# Side-chain replacements in a minibinder against a hemipteran ferroxidase

The target was a ferroxidase from Hemiptera: MWSRFVRYRTVLNVGKLLSGVSVRTRIVFTPETRYFRPSRRLLGTAQGEVNSVEFERVCNETLESLCDFFEVLVESREQLRGGDVTYSDGVLTVALGNNGTYVINRQTPNKQIWLSSPSSGPKRYDFDPQRNTWVYKHDNIPLHTLLKQELSIILNDNIDLSMCTYSEKTL

The starting design was a four-helix minibinder of 81 residues: SEEGLSEEELAAKAERVIASFEQMLEDAAESEDEEEKRRVYTDDDVAEQIRNMMIAHGLSGEAAEKLKKQLMEVFRAFAAQ

Computed backbone of the complex, before any changes:
Amino acid sequence: MWSRFVRYRTVLNVGKLLSGVSVRTRIVFTPETRYFRPSRRLLGTAQGEVNSVEFERVCNETLESLCDFFEVLVESREQLRGGDVTYSDGVLTVALGNNGTYVINRQTPNKQIWLSSPSSGPKRYDFDPQRNTWVYKHDNIPLHTLLKQELSIILNDNIDLSMCTYSEKTL
Amino acid sequence: SEEGLSEEELAAKAERVIASFEQMLEDAAESEDEEEKRRVYTDDDVAEQIRNMMIAHGLSGEAAEKLKKQLMEVFRAFAAQ
Repeated sequence: MWSRFVRYRTVLNVGKLLSGVSVRTRIVFTPETRYFRPSRRLLGTAQGEVNSVEFERVCNETLESLCDFFEVLVESREQLRGGDVTYSDGVLTVALGNNGTYVINRQTPNKQIWLSSPSSGPKRYDFDPQRNTWVYKHDNIPLHTLLKQELSIILNDNIDLSMCTYSEKTL
Repeated sequence: SEEGLSEEELAAKAERVIASFEQMLEDAAESEDEEEKRRVYTDDDVAEQIRNMMIAHGLSGEAAEKLKKQLMEVFRAFAAQ
């Protein structure tokens, strides 16, 4: 029986919405998350989740230290002149001018830190107590590692986030 | 030109928001993690993520509101599967 995983082909005419310029977009549904159970490579689930009290503490410490890091970065780099860092109500917003804006926020209902990167798009991080850091389980890349990679490209320099709380420690 | 964003600039920003939104859906569909598979994202959660994507790419105003409505419709169709 052919699956009803219907690929919805939606041609979103953004040009008509914005200015009459036609932009062809394709939104492709792959609804297999609900019906697809891949053979698991191990791992790793459930083990080491933090409770709500621990989540609030590690999340707030992470965002506060990232706020401090970005404030220093924006103040110290001429390439980022005119940049702006705001942190309020669990939402850290880092405006980097022509490089776009990072939005990093506490997401309490899911016990996550959410990132909207102008470079790589949205990511959702869970705290991994074994690694003592925030990890995007889709690709296993830590939050601070992603930021280091992207900021180093933006600034053409090796950017170090090791001073941030709950960055992954190197042995 | 100094009349604000050109039509081309607006279209480019909108395309980046759409690409970010599509990436969010693809990641959700491909996740192997049990905790992520159990999660139920509310309309408010998704709207918050879309707003943050728009901030990240500098899309605002009427264009942003129209695009947000369309992306929410797409999400609801995706979630109804």

The site centred on a sheet in the target. In the starting model, binder helix 3 lay across the target's Thr101, Val103, Asn105, Gln107, Trp114 and Ser116, and binder Tyr41, in the preceding loop, sat against the target's Asn110, Trp114 and Arg124. Binder helix 1 reached the target's Pro122, Tyr136 and His138, and helices 1 and 4 both met the target's N-terminal region.

All structures and outcomes here were computed, with no measured affinity behind them. Each candidate was made from the best design so far, the incumbent, and compared with it.

1. Two replacements were made in the binder, Ala56Phe and Leu71Ala, and the predicted outcome was a steep decline in binding. Ala56, on helix 3, had rested against target Ser116 and shared a main-chain hydrogen bond with target Thr101. Backbones that close probably leave little room for a phenyl ring. Leu71, on helix 4, had no lasting contact with the target, though shortening it could have loosened the binder's own fold. The candidate could not be placed reliably on the target, and either replacement may have been responsible. Neither was kept.

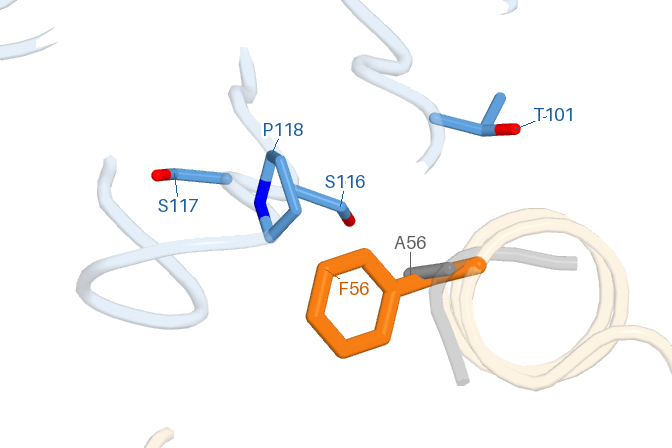
Ala56Phe beside target Thr101, Ser116 and Pro118, with the old side chain in gray, the new one in orange and the target's residues in blue. Throughout, dashed lines are the polar contacts of just the one model drawn; the discussion ignores those that don't recur across predictions.

2. With Leu25Ile, Glu36Arg, Gln49Asn and Ala56Val, predicted binding held steady. The binder shifted, and Val56 lay against target Thr101, Val103, Ser116 and Pro118 without the main-chain hydrogen bond. Asn49 stayed on target Trp114, while Ile25 lost a marginal touch on target Phe29. Reversing the charge at position 36, on helix 2, removed both a salt bridge to target Arg124 and an unfavorable approach to target Asp126. Gains and losses may have cancelled, and the starting design remained the incumbent.

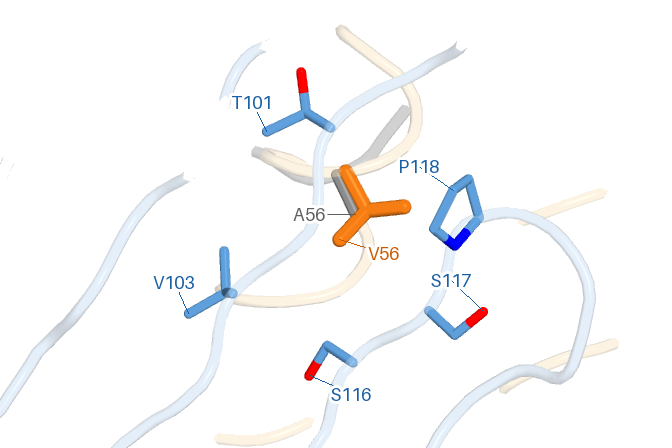
Ala56Val with target Thr101, Val103, Ser116 and Pro118.

3. The Glu34Gly replacement seemed to do nothing to computed binding. Neither residue at this helix 2 position engaged the target consistently. The binder did move: its Glu36 left target Arg124 and Asp126, its Asp33 left target Lys137, and its Ser20 and Gln23 picked up target Pro122. The exchange was apparently even, and the glycine was not retained.

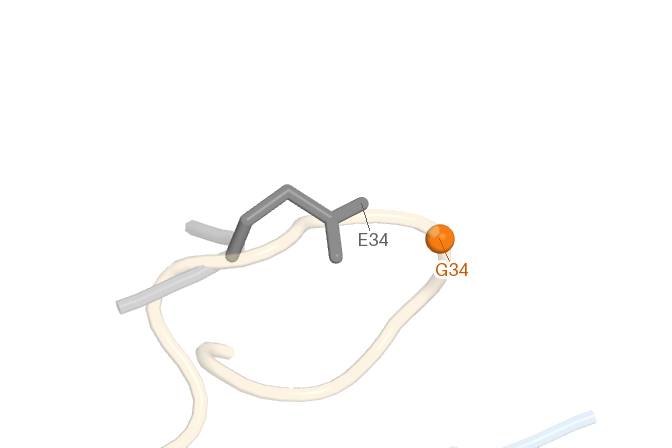
Glu34Gly, with the old binder laid onto the new pose and no target residue near enough to draw.

4. The modelled outcome of Ile55Thr and Ala56Lys for engagement of the target was a large loss. Ile55 had given helix 3 a hydrophobic contact with target Val103, next to the backbone pairing between Ala56 and target Thr101. Threonine offers less nonpolar surface, and lysine brings a long, charged chain to a close approach. No dependable arrangement of the complex emerged. Crowding at position 56 would fit this result and those with phenylalanine and valine, although none of these was tested alone. The incumbent stood.

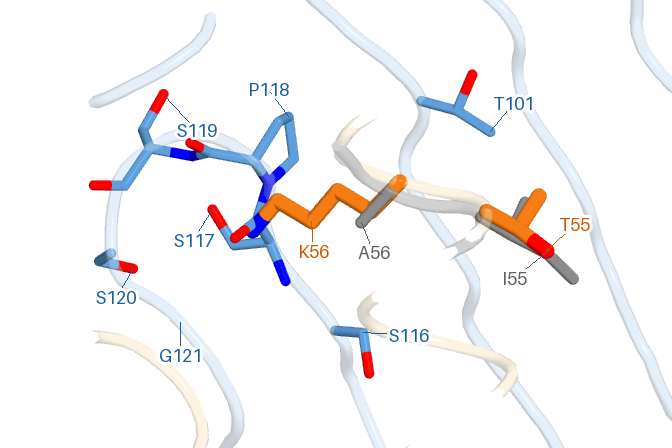
Ala56Lys and Ile55Thr, laid onto the earlier design's pose, with target Thr101 and Ser116 through Gly121.

5. In the modelled complex, the candidate carrying Ala11Arg and Lys66Arg bound more favorably than the incumbent. Neither original residue had made a persistent contact. After a shift in pose, Arg66 on helix 4 lay against target Leu17, and Arg11 on helix 1 grazed target Leu18. Both partners were leucines, so any direct benefit presumably came from arginine's reach and packing surface more than its charge. The two replacements were carried forward together in the new incumbent.

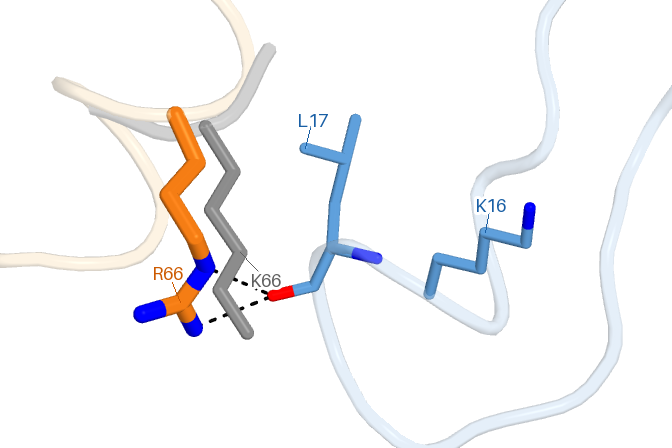
Lys66Arg with target Lys16 and Leu17.

6. The binder received Glu22Asp and Tyr41Phe, and the predicted result was a decline. Tyr41 had nestled among target Asn110, Trp114 and Arg124, hydrogen-bonding to the arginine. Phe41 held none of these contacts, suggesting that the hydroxyl helped seat the ring. On helix 1, Glu22 had only brushed target Thr10, whereas Asp22 hydrogen-bonded to it and also met target Tyr8 and Arg9. Meanwhile binder Met24 left target Pro122, and binder Asp27 lost its backbone bond to target His138. The new contacts apparently did not compensate, and both replacements were dropped.

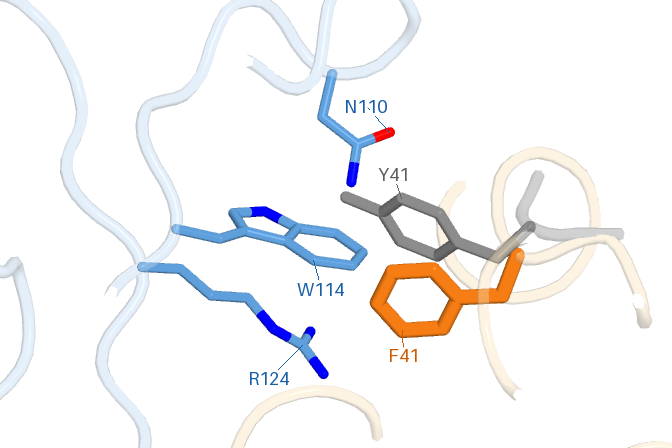
Tyr41Phe with target Asn110, Trp114 and Arg124, the old binder laid onto the new pose.

7. With Glu15Arg and Ser20Thr, both on helix 1, computed binding weakened. Position 15 had no stable partner before or after. Ser20 had skimmed target Gly121 and Pro122, while Thr20 settled on the glycine alone, and binder Arg11 closed in on target Leu18 as the pose changed. These contacts did not explain the decline. The incumbent was unchanged.

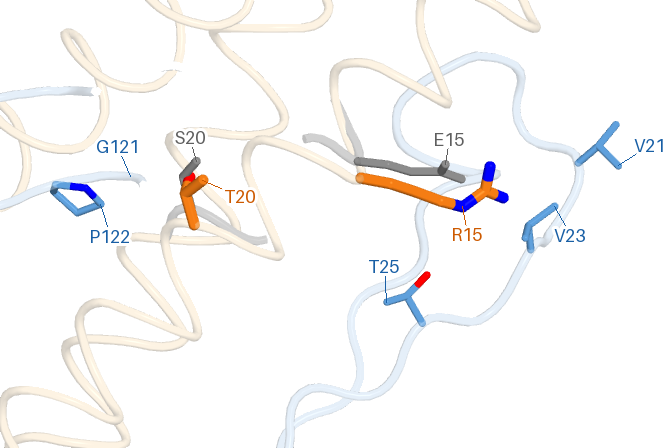
Ser20Thr and Glu15Arg with target Val21, Val23, Thr25, Gly121 and Pro122.

8. The Glu7Lys and Ser20Ala pair appeared to make no difference to predicted binding. Lys7, early in helix 1, lost the glutamate's faint contact with target Leu18. Ala20 kept a light touch on target Pro122 but not on Gly121. Both original contacts had been marginal, so there was probably little to lose. Neither replacement was adopted.

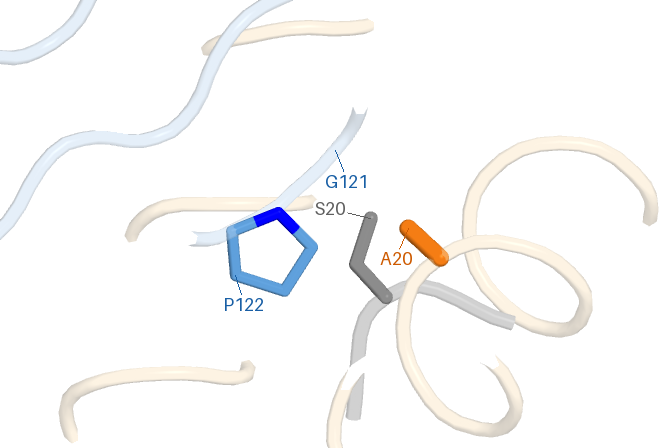
Ser20Ala with target Gly121 and Pro122.

9. The predicted outcome of Glu15Tyr, Asp27Asn, Tyr41Val and Ala77Val was a heavy loss of binding. Val41 met target Phe36 in place of the tyrosine's partners, target Asn110, Trp114 and Arg124. Nearby, binder Asp45 lost its hydrogen bond to target Asn110, and binder Glu48 came off target Trp114. The other changes looked milder: Tyr15 gained contact with target Val14 and Thr25, Asn27 kept most of the aspartate's links to target Tyr136 and His138, and position 77 stayed out of the interface. Removal of Tyr41 was thus a plausible cause, though not an isolated one. All four were discarded.

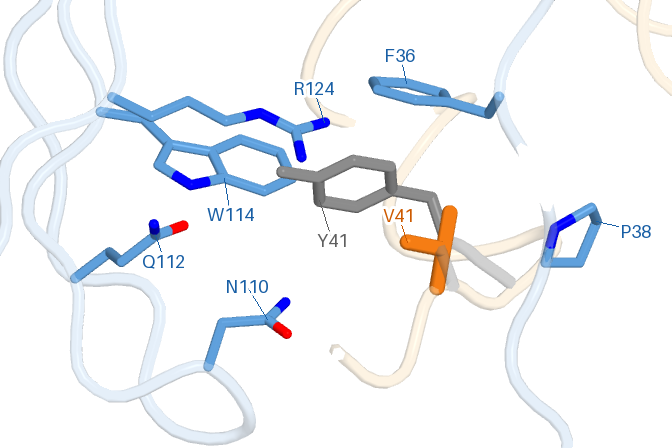
Tyr41Val with target Phe36, Asn110, Trp114 and Arg124.

10. In the computed complex, the candidate with Ala19Arg, Ser20Asp, Asp45Ala and Phe78Leu bound more favorably than the incumbent. Asp20 sat more fully on target Pro122 than the serine had, and binder Gln23 gained hydrogen bonds to the target backbone at Ser120 and Pro122. Position 19 remained without a partner. On helix 3, Ala45 gave up hydrogen bonds to target Gln107 and Asn110 but stayed on Trp114, whose ring suits a methyl group. On helix 4, Phe78 had lain among target Tyr8, Phe29 and Phe36, whereas Leu78 only brushed target Met1, Trp2 and Phe29. Contacts with target Lys137 were also lost. Better seating of helix 1 may have outweighed these losses, but no single replacement could be credited. All four entered the incumbent.

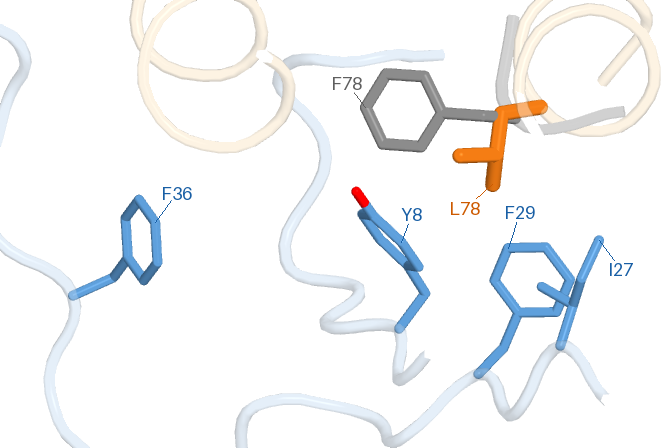
Phe78Leu with target Tyr8, Ile27, Phe29 and Phe36.

11. Glu30Gln, Ala45Leu, Asn52Val and Ala80Tyr were introduced, and the predicted outcome was a sharp decline. Val52, on helix 3, still touched target Val103 but could not reproduce the asparagine's hydrogen bond to target Asn105. Leu45 lay on target Pro109 instead of Trp114, perhaps because it was too bulky for the alanine's place. Gln30, on helix 1, lost the glutamate's hydrogen bond to target His138 and merely grazed target Phe36, while position 80 stayed unengaged. Binder Glu48 also lost its bond to target Gln107, consistent with a poorer fit of helix 3 on the sheet. The incumbent stayed.

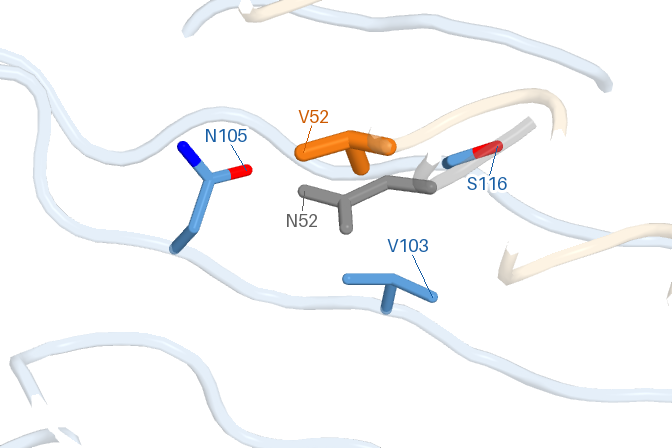
Asn52Val with target Val103, Asn105 and Ser116.

12. With Leu10Ile, modelled binding was essentially unchanged. Both isomers rested against target Leu18 from helix 1, so this hydrophobic contact seemed indifferent to where the side chain branched. Leucine was retained.

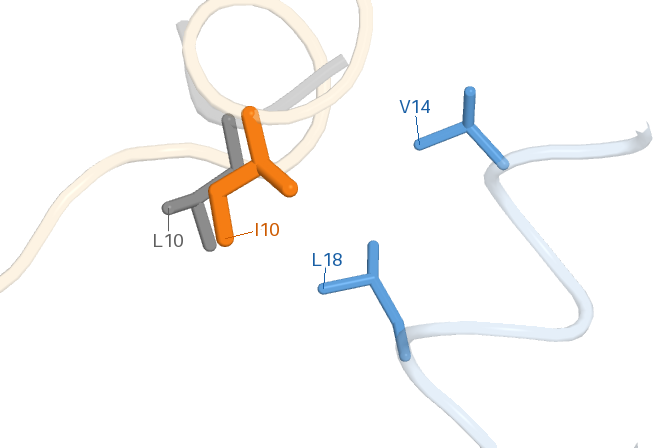
Leu10Ile with target Val14 and Leu18.

13. The Ser31Thr replacement seemed neither to help nor to hurt predicted binding. Ser31, in the loop after helix 1, had no regular partner, whereas Thr31 hydrogen-bonded to target Arg124. Binder Glu26 and Asp27 gained salt bridges to target Arg7 and Arg124, respectively, and binder Arg39 bonded to target Asn110. Such polar pairs may do little more than repay the cost of displacing water. Serine stayed.

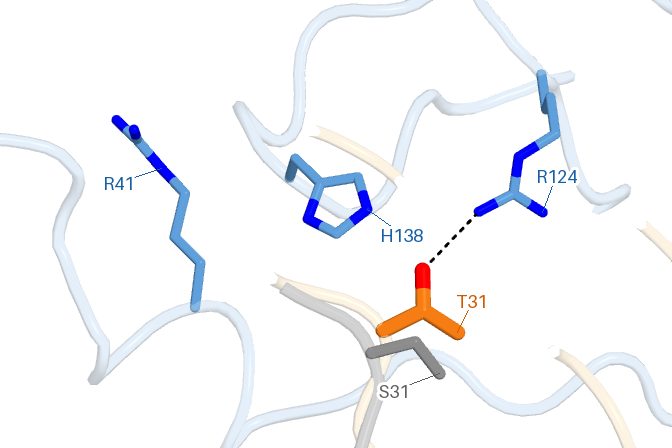
Ser31Thr with target Arg41, Arg124 and His138.

14. The computed outcome of Val40Glu for engagement of the target was an improvement. Val40, at the end of helix 2, had leaned on target Asn110 and Trp114. Glu40 kept the asparagine contact and bonded through its own backbone to target Arg124. As the binder shifted, its Gln49 gained a hydrogen bond to that arginine and its Tyr41 lost one. Binder Glu48 moved onto target Trp114, and binder Glu30 formed a salt bridge with target Arg37. The gain belonged to this one replacement, probably acting through the wider rearrangement, and it was carried forward.

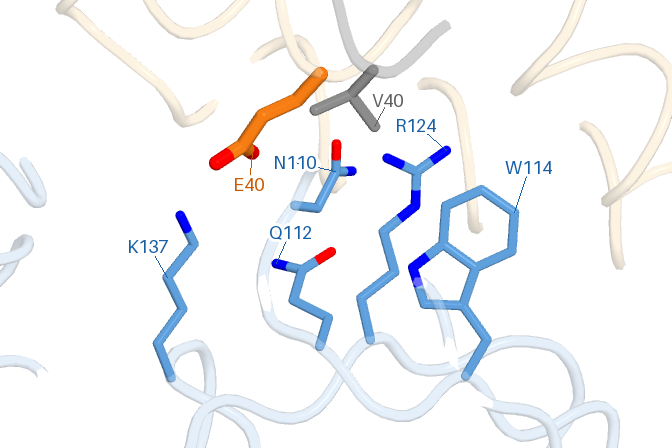
Val40Glu with target Asn110, Gln112, Trp114, Arg124 and Lys137.

15. In the model, the Glu40Asn candidate bound about as favorably as the incumbent. Asn40 preserved the backbone hydrogen bond to target Arg124 but lost contact with target Asn110. Binder Glu30 also lost its salt bridge, and binder Glu7 left target Leu18. A negative charge at position 40 therefore seemed unnecessary, and what the two polar residues shared, unlike valine, was the backbone bond. Glutamate was kept.

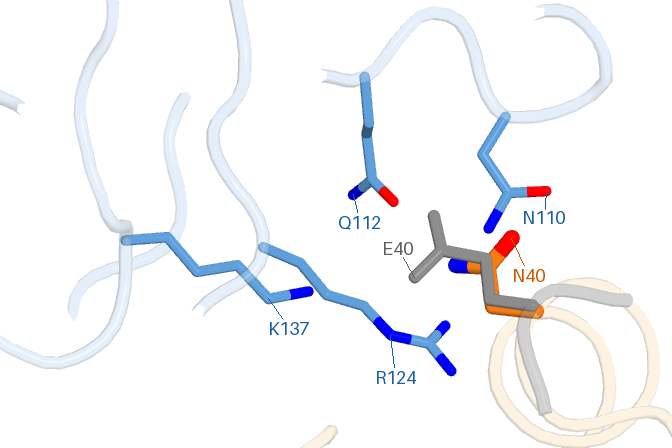
Glu40Asn with target Asn110, Gln112, Arg124 and Lys137.

16. Glu7Tyr was made in helix 1, and the predicted outcome was no change. Tyrosine lay against target Leu18 as glutamate had. Binder Ala28, Ile55 and Leu78 gained contacts with target Trp2, Thr101 and Ile27, respectively, without evident benefit. Together with the earlier lysine, this suggested a permissive position. The tyrosine was not adopted.

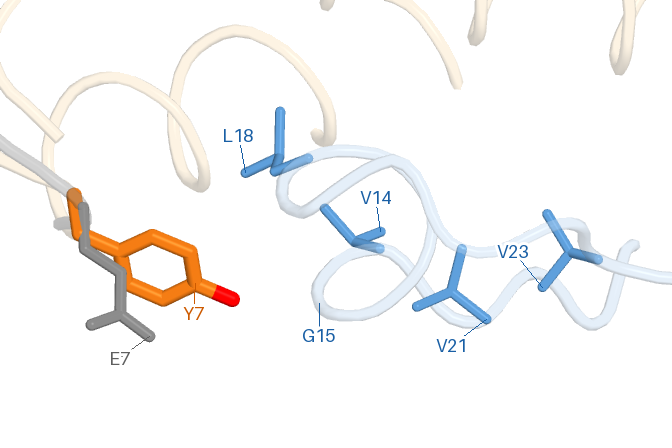
Glu7Tyr with target Val14, Leu18, Val21 and Val23.

The best design overall was candidate 14, which carried Ala11Arg, Ala19Arg, Ser20Asp, Val40Glu, Asp45Ala, Lys66Arg and Phe78Leu. It was predicted to bind far better than the start, and its interface was modelled with confidence.

Its sequence was: SEEGLSEEELRAKAERVIRDFEQMLEDAAESEDEEEKRREYTDDAVAEQIRNMMIAHGLSGEAAERLKKQLMEVFRALAAQ

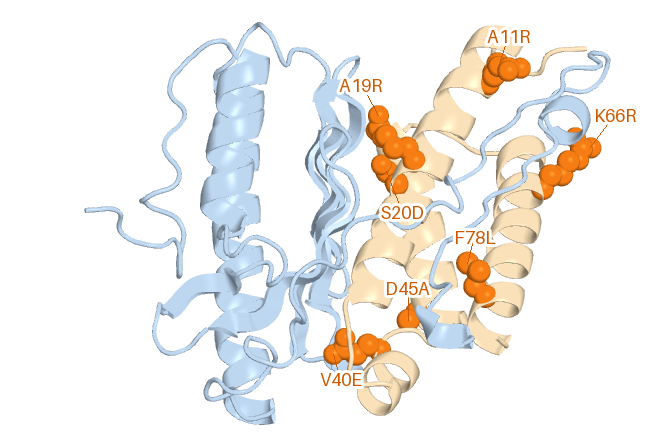
The whole final complex, with the target in pale blue, the binder in pale orange and the side chains that differ from the start as orange spheres.

The predictions favored a binder that laid helix 3 closely across the target's sheet. That meant small residues at 45 and 56, facing target Trp114 and Ser116, with the backbone of Ala56 paired to target Thr101. Between them, polar Glu48, Gln49 and Asn52 hydrogen-bonded to target Gln107, Arg124 and Asn105, while nonpolar Met53 and Ile55 covered target Pro122 and Val103. Beside target Arg124, the preferred arrangement was a polar residue at 40, glutamate or asparagine, followed by Tyr41.

Around that core, the favored design placed Asp20 and Gln23 on target Pro122, and the hydrogen-bond acceptors Asp27 and Glu30 at target Tyr136 and His138. Leucines at 10 and 67 and long arginines at 11 and 66 covered target Leu17 and Leu18. The predictions argued against a large residue at 56, leucine at 45, and giving up Tyr41, Asn52 or Ile55, although each of those warnings came from candidates with more than one replacement. The replacements tried at 7, 10, 31 and 34 brought no predicted gain, even when they added contacts.